Tuning a nanobody against a ParE-like toxin

The starting design is a 120-residue nanobody with no well-defined position on its target, a type II bacterial toxin-antitoxin system ParE-like toxin domain-containing protein from Clostridia. None of these binders has been made or tested; all structures and binding effects are predictions.

Target sequence: MKKNYEVRLSKGAVKDLKKMETALRDFIYSKIYEIAEDPYKNERLSGSFKELRSQHSKFRGVEYRVIYYIDEQGRLIIIALVGSRENIYKELVRRL

Starting nanobody: QVQLVESGGALVQPGGSLRLSCAASGRTSSIVMVRWYRQAPGKEREWVAYIFFNSGGTLYEDSVKGRFTISRDDARNTVYLQMNSLKPEDTAVYYCAAASVYDSTIRIYWGQGTQVTVSS

Here is the predicted structure of the unmutated complex.
């Protein structure tokens, strides 16, 4: 029925999610579910992070990003980090 | 290691009601969200309703708001979709899907579907 991608959370993404309040974390999980349904829907980042993709969402007026990449051979999606639009590139550079 | 079984699909008249069940078994404590989807013949699958296990929050697709209610019975590991004021446009195979978070991995499990037909 649907392609069977598994989603793996990086250690950083786990920490990102644990810091979130319950309603936000649930919302972000729903957005990660949508990534698993159509991993190629979201646009690639530019520059040094061209293998990564960014899903955009909004919760209570704040824009959030889920940054991930696709391991097609393993049919695996790796969530690299989750954060607000404001902070996401700084965190990506700092962590990777 | 989560299995989902939908039930409750039937033939009903327009304006009627039906309750669908999504019974979960296996490693059910790791489930964080259940979604109901439907797929009508010749159409793309569409989401219908979500329930978030941690917050208890729910979301509905616009065409079913006010008519459908998603709910959960934790003791029975079952999620329900109460469908009221059914219309012919609601005719579809209905599926539940569960997102499970275990050992830093998110897995999506699907049921087999249950047919709902709304026809006079």
């Amino acid at each position: 029925m649907k392609k069977n991608y598994e989603v793996r959370l990086s250690k950083g993404a786990v920490k990102d999610l644990k810091k979130m309040e319950t309603a936000l974390r649930d919302f972000i999980y729903s957005k990660i579910y949508e990534i698993a349904e159509d991993p190629y829907k979201n646009e690639r980042l530019s520059g040094s992070f061209k293998e990564l993709r960014s899903q955009h969402s909004k919760f209570r007026g704040v824009e959030y990003r889920v940054i991930y990449y696709i391991d097609e051979q393993g049919r695996l999606i790796i969530i690299a980090l989750v954060g607000s639009r404001e902070n996401i590139y700084k965190e990506l550079v700092r962590r990777l | 290691q989560v299995q989902l079984v939908e039930s409750g699909g039937a033939l009903v008249q327009p304006g009627g009601s039906l309750r669908l069940s999504c019974a979960a078994s296996g490693r059910t404590s790791s489930i964080v969200m259940v979604r109901w989807y439907r797929q009508a013949p010749g159409k793309e699958r569409e989401w219908v309703a979500y329930i978030f296990f941690n917050s208890g929050g729910t979301l509905y697709e616009d065409s079913v708001k006010g008519r459908f209610t998603i709910s959960r019975d934790d003791a029975r590991n079952t999620v329900y979709l109460q469908m009221n004021s059914l219309k012919p446009e609601d005719t579809a195979v209905y599926y539940c899907a569960a997102a499970s978070v275990y050992d830093s991995t998110i897995r999506i499990y699907w049921g087999q579907g249950t047919q709902v037909t709304v026809s006079s």

Residues are numbered sequentially along each chain, not by an antibody scheme. Each step makes substitutions in the current lead, the best nanobody so far.

What does T to G at position 105, in CDR3, do? Without a settled pose, T105 has no contacts to describe. Predicted affinity decreases, and the starting design stays. The variant finds no reliable pose either, so contacts cannot explain the loss.

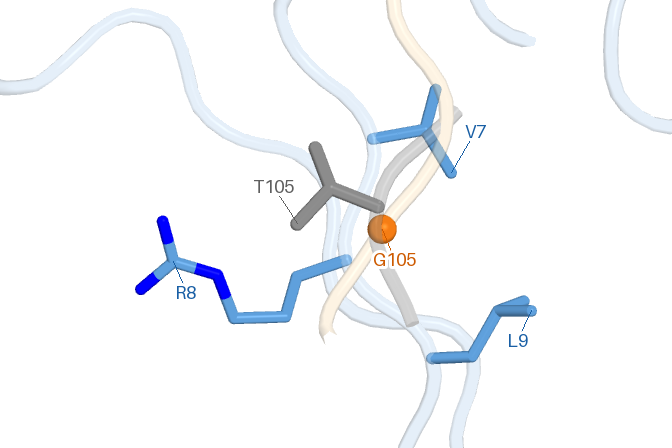
T to G at position 105, with the old side chain in gray, the new in orange, and target V7, R8 and L9 in blue. Only one of the repeated predictions is pictured each time, with dashes for its possible hydrogen bonds; only those that persist from model to model count as bonds in the text.

How about A to V at position 99 together with R to H at position 107? Neither CDR3 residue has a defined partner on the target. Predicted affinity is lower, so the pair is dropped. The pose remains uncertain, and neither substitution can be singled out.

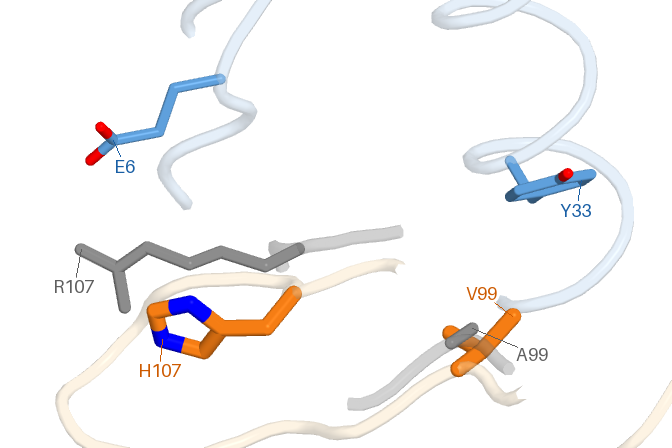
A to V at position 99 and R to H at position 107, with target E6 and Y33.

What follows from M to E at position 33, in CDR1, plus S to A at position 104, in CDR3? Again the old residues have no dependable contacts. Predicted affinity is about the same, and the starting design remains the current lead. In this variant's model, though, E33 rests against target S30, and A104 forms a backbone-to-backbone hydrogen bond with target L9.

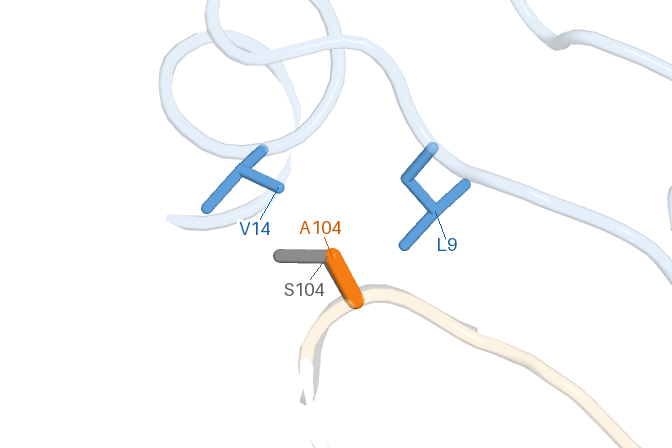
S to A at position 104, with target L9 and V14.

What if M to Q at position 33 comes with F to L at position 52, in CDR2? Neither M33 nor F52 has an established place on the target. Predicted affinity is far higher, and this becomes the current lead. Q33 hydrogen-bonds to the backbone of target Y29 and lies against target Y33, while L52 meets target D26. A polar amide and a smaller hydrophobic side chain may suit this helical face, though their contributions cannot be separated.

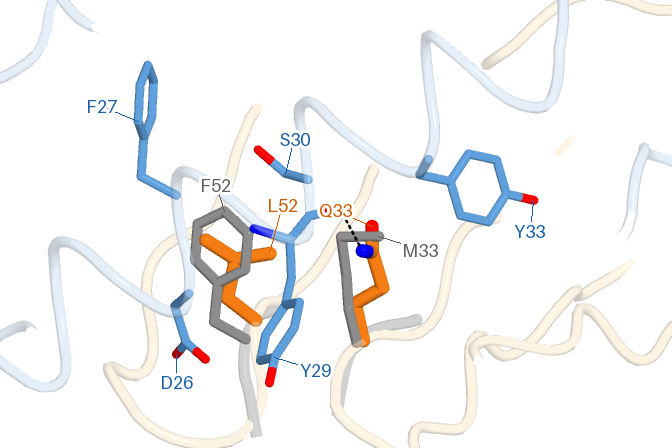
M to Q at position 33 and F to L at position 52, with target D26, F27, Y29, S30 and Y33.

How does S to A at position 104 fare on its own? The backbone of S104 pairs with that of L9, on a target strand. Predicted affinity increases, and alanine is carried forward. The same hydrogen bond persists, so the contacts offer no explanation. Perhaps the serine hydroxyl gives up water here without finding a partner.

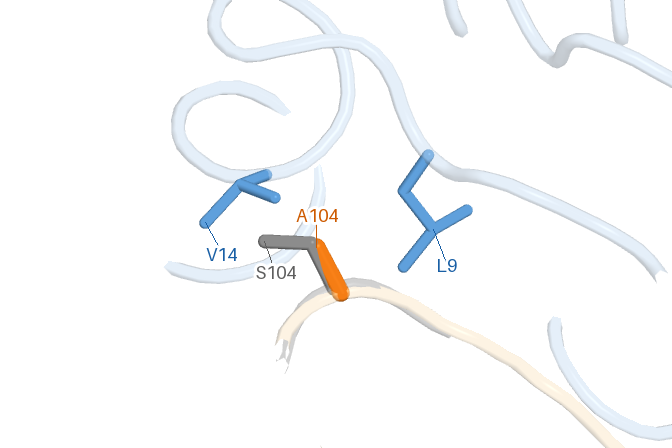
S to A at position 104, with target L9 and V14.

What happens with R to D at position 107? R107 lies against target E6 and forms a salt bridge with it, but also sits near the like charge of target R8. Predicted affinity decreases sharply, so arginine stays. The variant has no reliable pose, plausibly because aspartate turns attraction to E6 into repulsion.

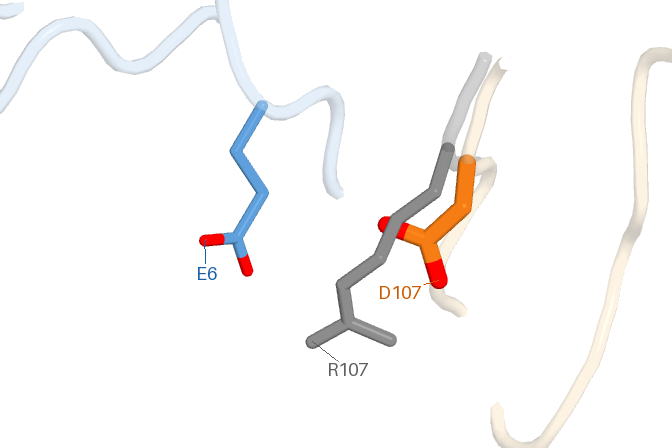
R to D at position 107, with target E6.

What about R to Y at position 35, in CDR1, with I to L at position 106, in CDR3? R35 hydrogen-bonds to the backbone of target S30 and touches target Y33. I106 pairs with the backbone of target V7 and nestles among target V7, Y29 and I32. Predicted affinity is lower, and neither is kept. Y35 retains the Y33 contact without the hydrogen bond, and L106 loses touch with Y29. Binder Q33 also shifts its hydrogen bond to the backbone of target D26. Either substitution could be disturbing the fit along the helix.

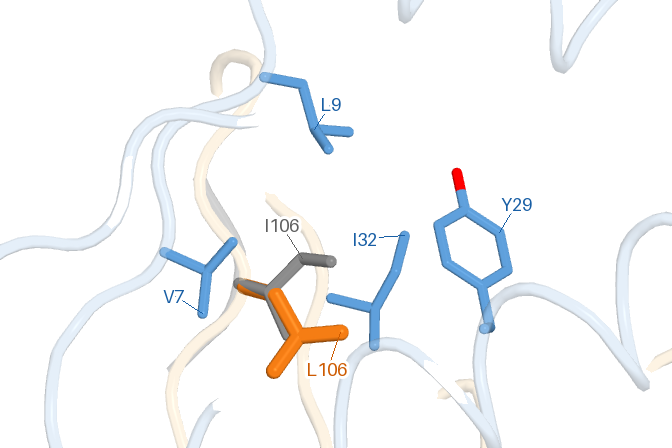
I to L at position 106, with target V7, L9, Y29 and I32.

How does the design respond to A to F at position 104? A104 contributes just its backbone bond to target L9. Predicted affinity is much lower, and alanine remains. F104 keeps that bond and adds contacts with target R8, K11 and V14. Extra contact need not be favorable, and the ring may crowd the paired backbones.

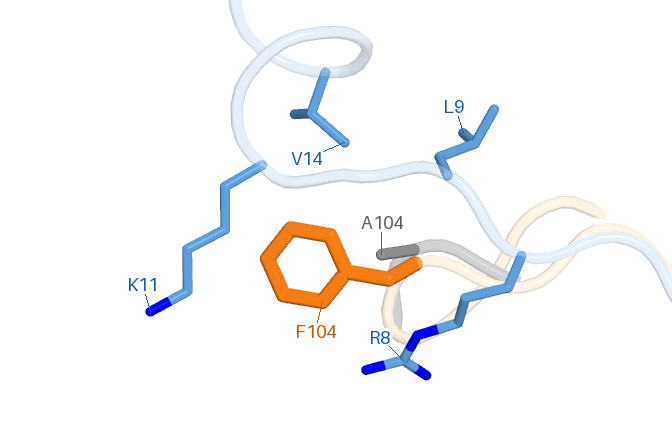
A to F at position 104, with target R8, L9, K11 and V14.

What does L to Y at position 52 bring? L52 sits against target D26. There is a large decrease in predicted affinity, and leucine stays. The nanobody no longer settles into a clear pose, which suggests that an aromatic ring fits poorly against this part of the helix.

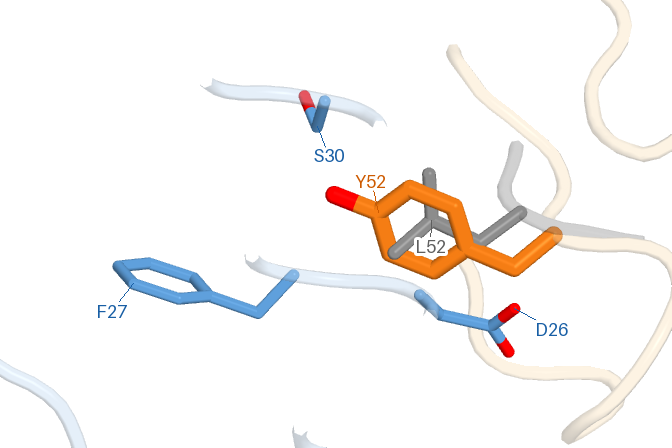
L to Y at position 52, with target D26, F27 and S30.

What comes of S to W at position 55, in CDR2, alongside A to W at position 104? S55 touches target A23 and D26, hydrogen-bonding to D26 through both backbone and side chain, while A104 pairs with target L9. Predicted affinity is far lower, and the current lead stands. No dependable pose remains. Either tryptophan could be too bulky, and W55 also removes a hydrogen-bonding hydroxyl.

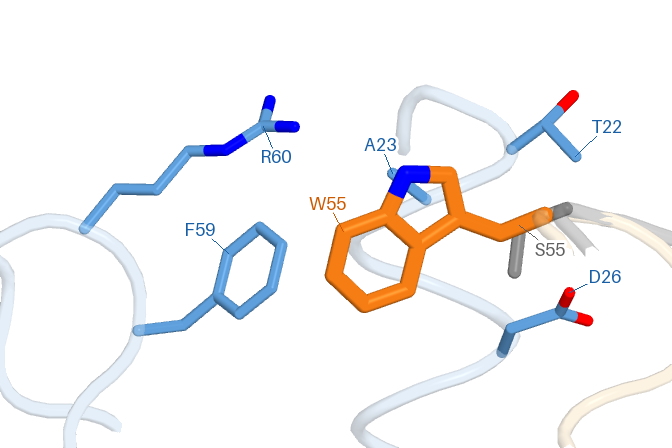
S to W at position 55, with target T22, A23, D26, F59 and R60.

And Q to S at position 33 with R to V at position 35? Q33 and R35 hydrogen-bond to the target backbone at Y29 and S30, respectively, and both lean on target Y33. Predicted affinity decreases steeply, so both substitutions are discarded. The pose becomes uncertain, perhaps because the shorter side chains cannot reach the helix.

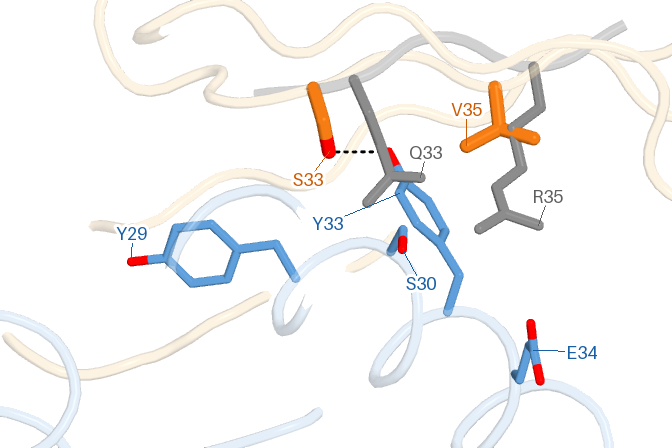
Q to S at position 33 and R to V at position 35, with target Y29, S30, Y33 and E34.

What is the effect of Q to E at position 33? Q33 bonds to the backbone of target Y29 and touches target S30 and Y33. Predicted affinity is lower, and glutamine is retained. E33 touches the same neighbors, but its hydrogen bond moves to the S30 backbone. The shapes are similar, so the added charge or the missing amide donor is the likely cost.

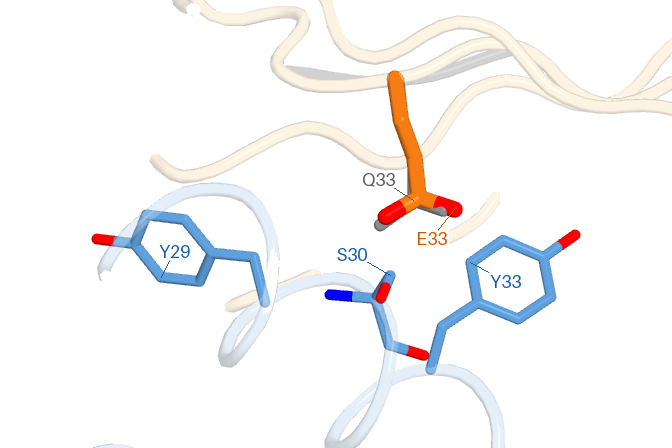
Q to E at position 33, with target Y29, S30 and Y33.

How does A to L at position 104 turn out? A104 meets the target through its backbone bond with L9. Predicted affinity decreases greatly, and alanine stays. L104 preserves the bond and reaches target V14. As with phenylalanine, there seems to be too little room for a large side chain.

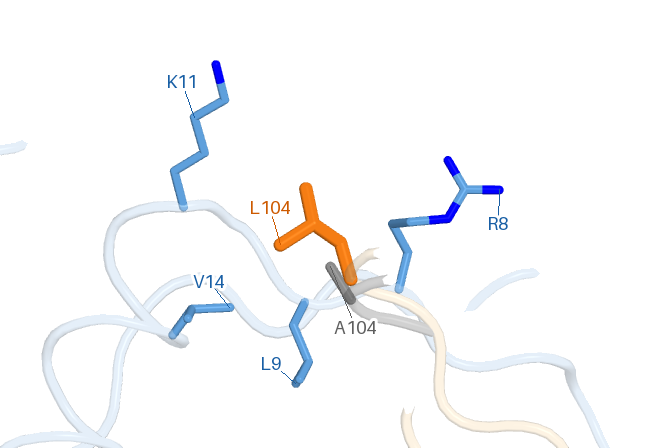
A to L at position 104, with target R8, L9, K11 and V14.

What if Q to E at position 33 is combined with A to S at position 104? Q33 and A104 bond to the target backbone at Y29 and L9, respectively. Predicted affinity is much lower, leaving the current lead in place. E33 still touches target S30 and Y33 but makes no hydrogen bond, while S104 keeps the L9 pairing. Each new residue is the less favored option when compared singly, and the costs appear to accumulate.

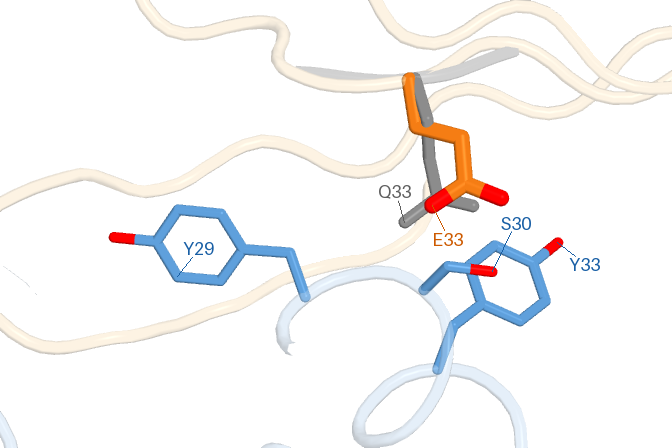
Q to E at position 33, with target Y29, S30 and Y33.

What does A to Q at position 99 change? A99 rests against target Y33. Predicted affinity is higher, and glutamine joins the current lead. Q99 touches target Y29 as well as Y33 and hydrogen-bonds to the Y29 backbone, a bond that binder Q33 gives up. The longer side chain probably fills space against the helix while taking over that polar role.

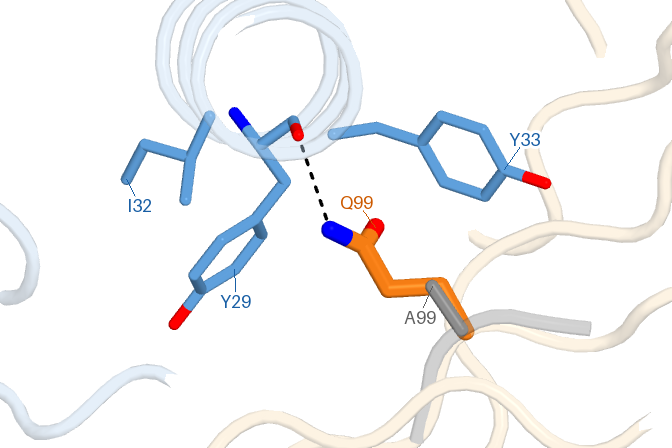
A to Q at position 99, with target Y29, I32 and Y33.

How about R to Y at position 35 with Q to M at position 99? R35 bonds to the backbone of target S30, Q99 to that of target Y29, and both touch target Y33. Predicted affinity is far lower, and the pair is dropped. Y35 and M99 lie against the same target tyrosines, but both hydrogen bonds vanish, and binder N54 and S55 lose some contacts around target D26. Nonpolar contact seems a poor replacement for those bonds, even though binder Q33 gains one to the D26 backbone.

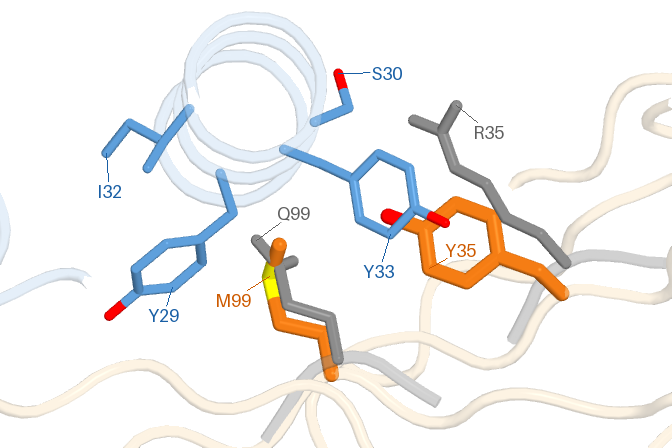
Q to M at position 99 and R to Y at position 35, with target Y29, S30, I32 and Y33.

What happens with G to A at position 57, in CDR2, and D to W at position 103, in CDR3? G57 has no lasting contact with the target, and D103 only grazes target R8. Predicted affinity increases, and both are carried forward. A57 stays clear of the target, and W103 just brushes target L9. Elsewhere, L52 now reaches target S30 and N54 meets target T22. The new residues' own contacts do not explain the gain, which may come from either one adjusting a loop's shape.

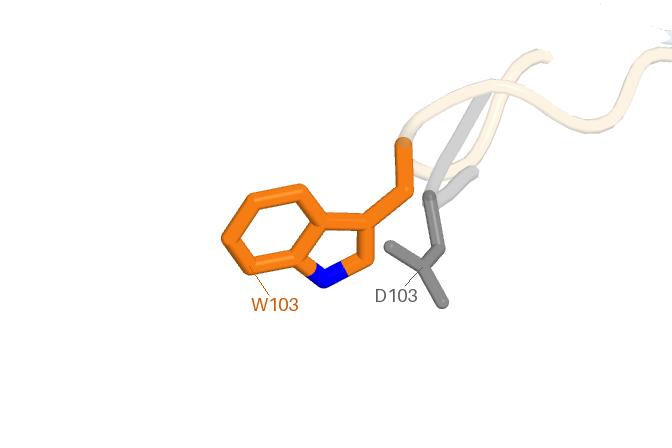
D to W at position 103, with no target residue near enough to be drawn.

How does L to Y at position 52 fare in this new background? L52 now touches target D26 and S30. Predicted affinity decreases sharply, so leucine remains. Y52 keeps both contacts and adds a hydrogen bond to S30, but binder Q33, R45 and N54 lose touch with target Y33, M1 and T22, respectively. The ring may push the rest of the interface out of place.

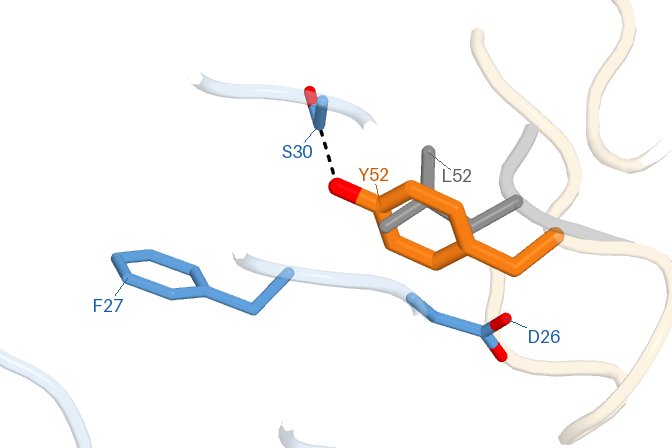
L to Y at position 52, with target D26, F27 and S30.

What comes of I to M at position 106? I106 pairs with the backbone of target V7 and sits among target V7, L9, Y29 and I32. Predicted affinity is lower, and isoleucine stays. M106 keeps all these partners, so the contacts give no clear reason. Isoleucine branches next to the backbone, unlike methionine or leucine, which may favor the extended shape needed for strand pairing.

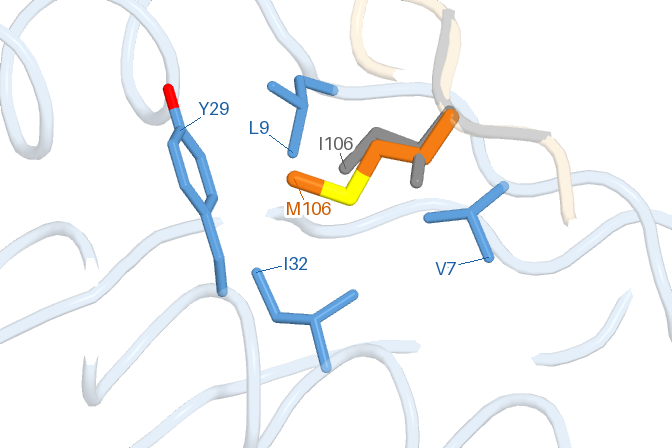
I to M at position 106, with target V7, L9, Y29 and I32.

The best design overall carries M to Q at position 33, F to L at 52, G to A at 57, A to Q at 99, D to W at 103 and S to A at 104. Its predicted affinity is far higher than the starting design's, and its interface is modelled with confidence.

Final nanobody: QVQLVESGGALVQPGGSLRLSCAASGRTSSIVQVRWYRQAPGKEREWVAYILFNSGATLYEDSVKGRFTISRDDARNTVYLQMNSLKPEDTAVYYCAAQSVYWATIRIYWGQGTQVTVSS

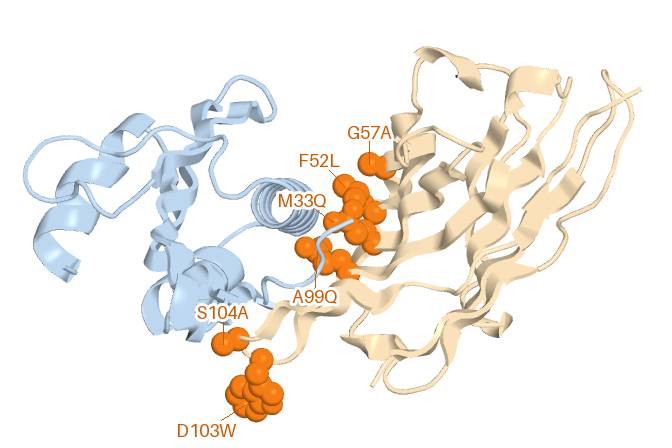
The whole final complex, with the target in pale blue, the nanobody in pale orange, and the side chains that differ from the start as orange spheres.

The predictions favor a binder that holds both the target's strand and the neighboring helix. Along the strand, binder positions 104 and 106 pair their backbones with target L9 and V7. Position 104 does best with a small, nonpolar alanine, 106 with an isoleucine tucked between strand and helix, and 107 with a positive arginine facing target E6.

Along the helix, the models prefer long, polar side chains. Binder Q33, R35 and Q99 gather around target Y33, with R35 and Q99 hydrogen-bonding to the helix backbone, while framework Y37 bonds to target Y33 and E37. Around target D26, they favor leucine at binder position 52 beside the small hydrogen-bonding residues N54 and S55.

For higher predicted affinity, avoid bulk at 104, tyrosine at 52, negative charge at 33 or 107, and combinations that shorten or strip the hydrogen-bonding side chains at 33, 35 and 99.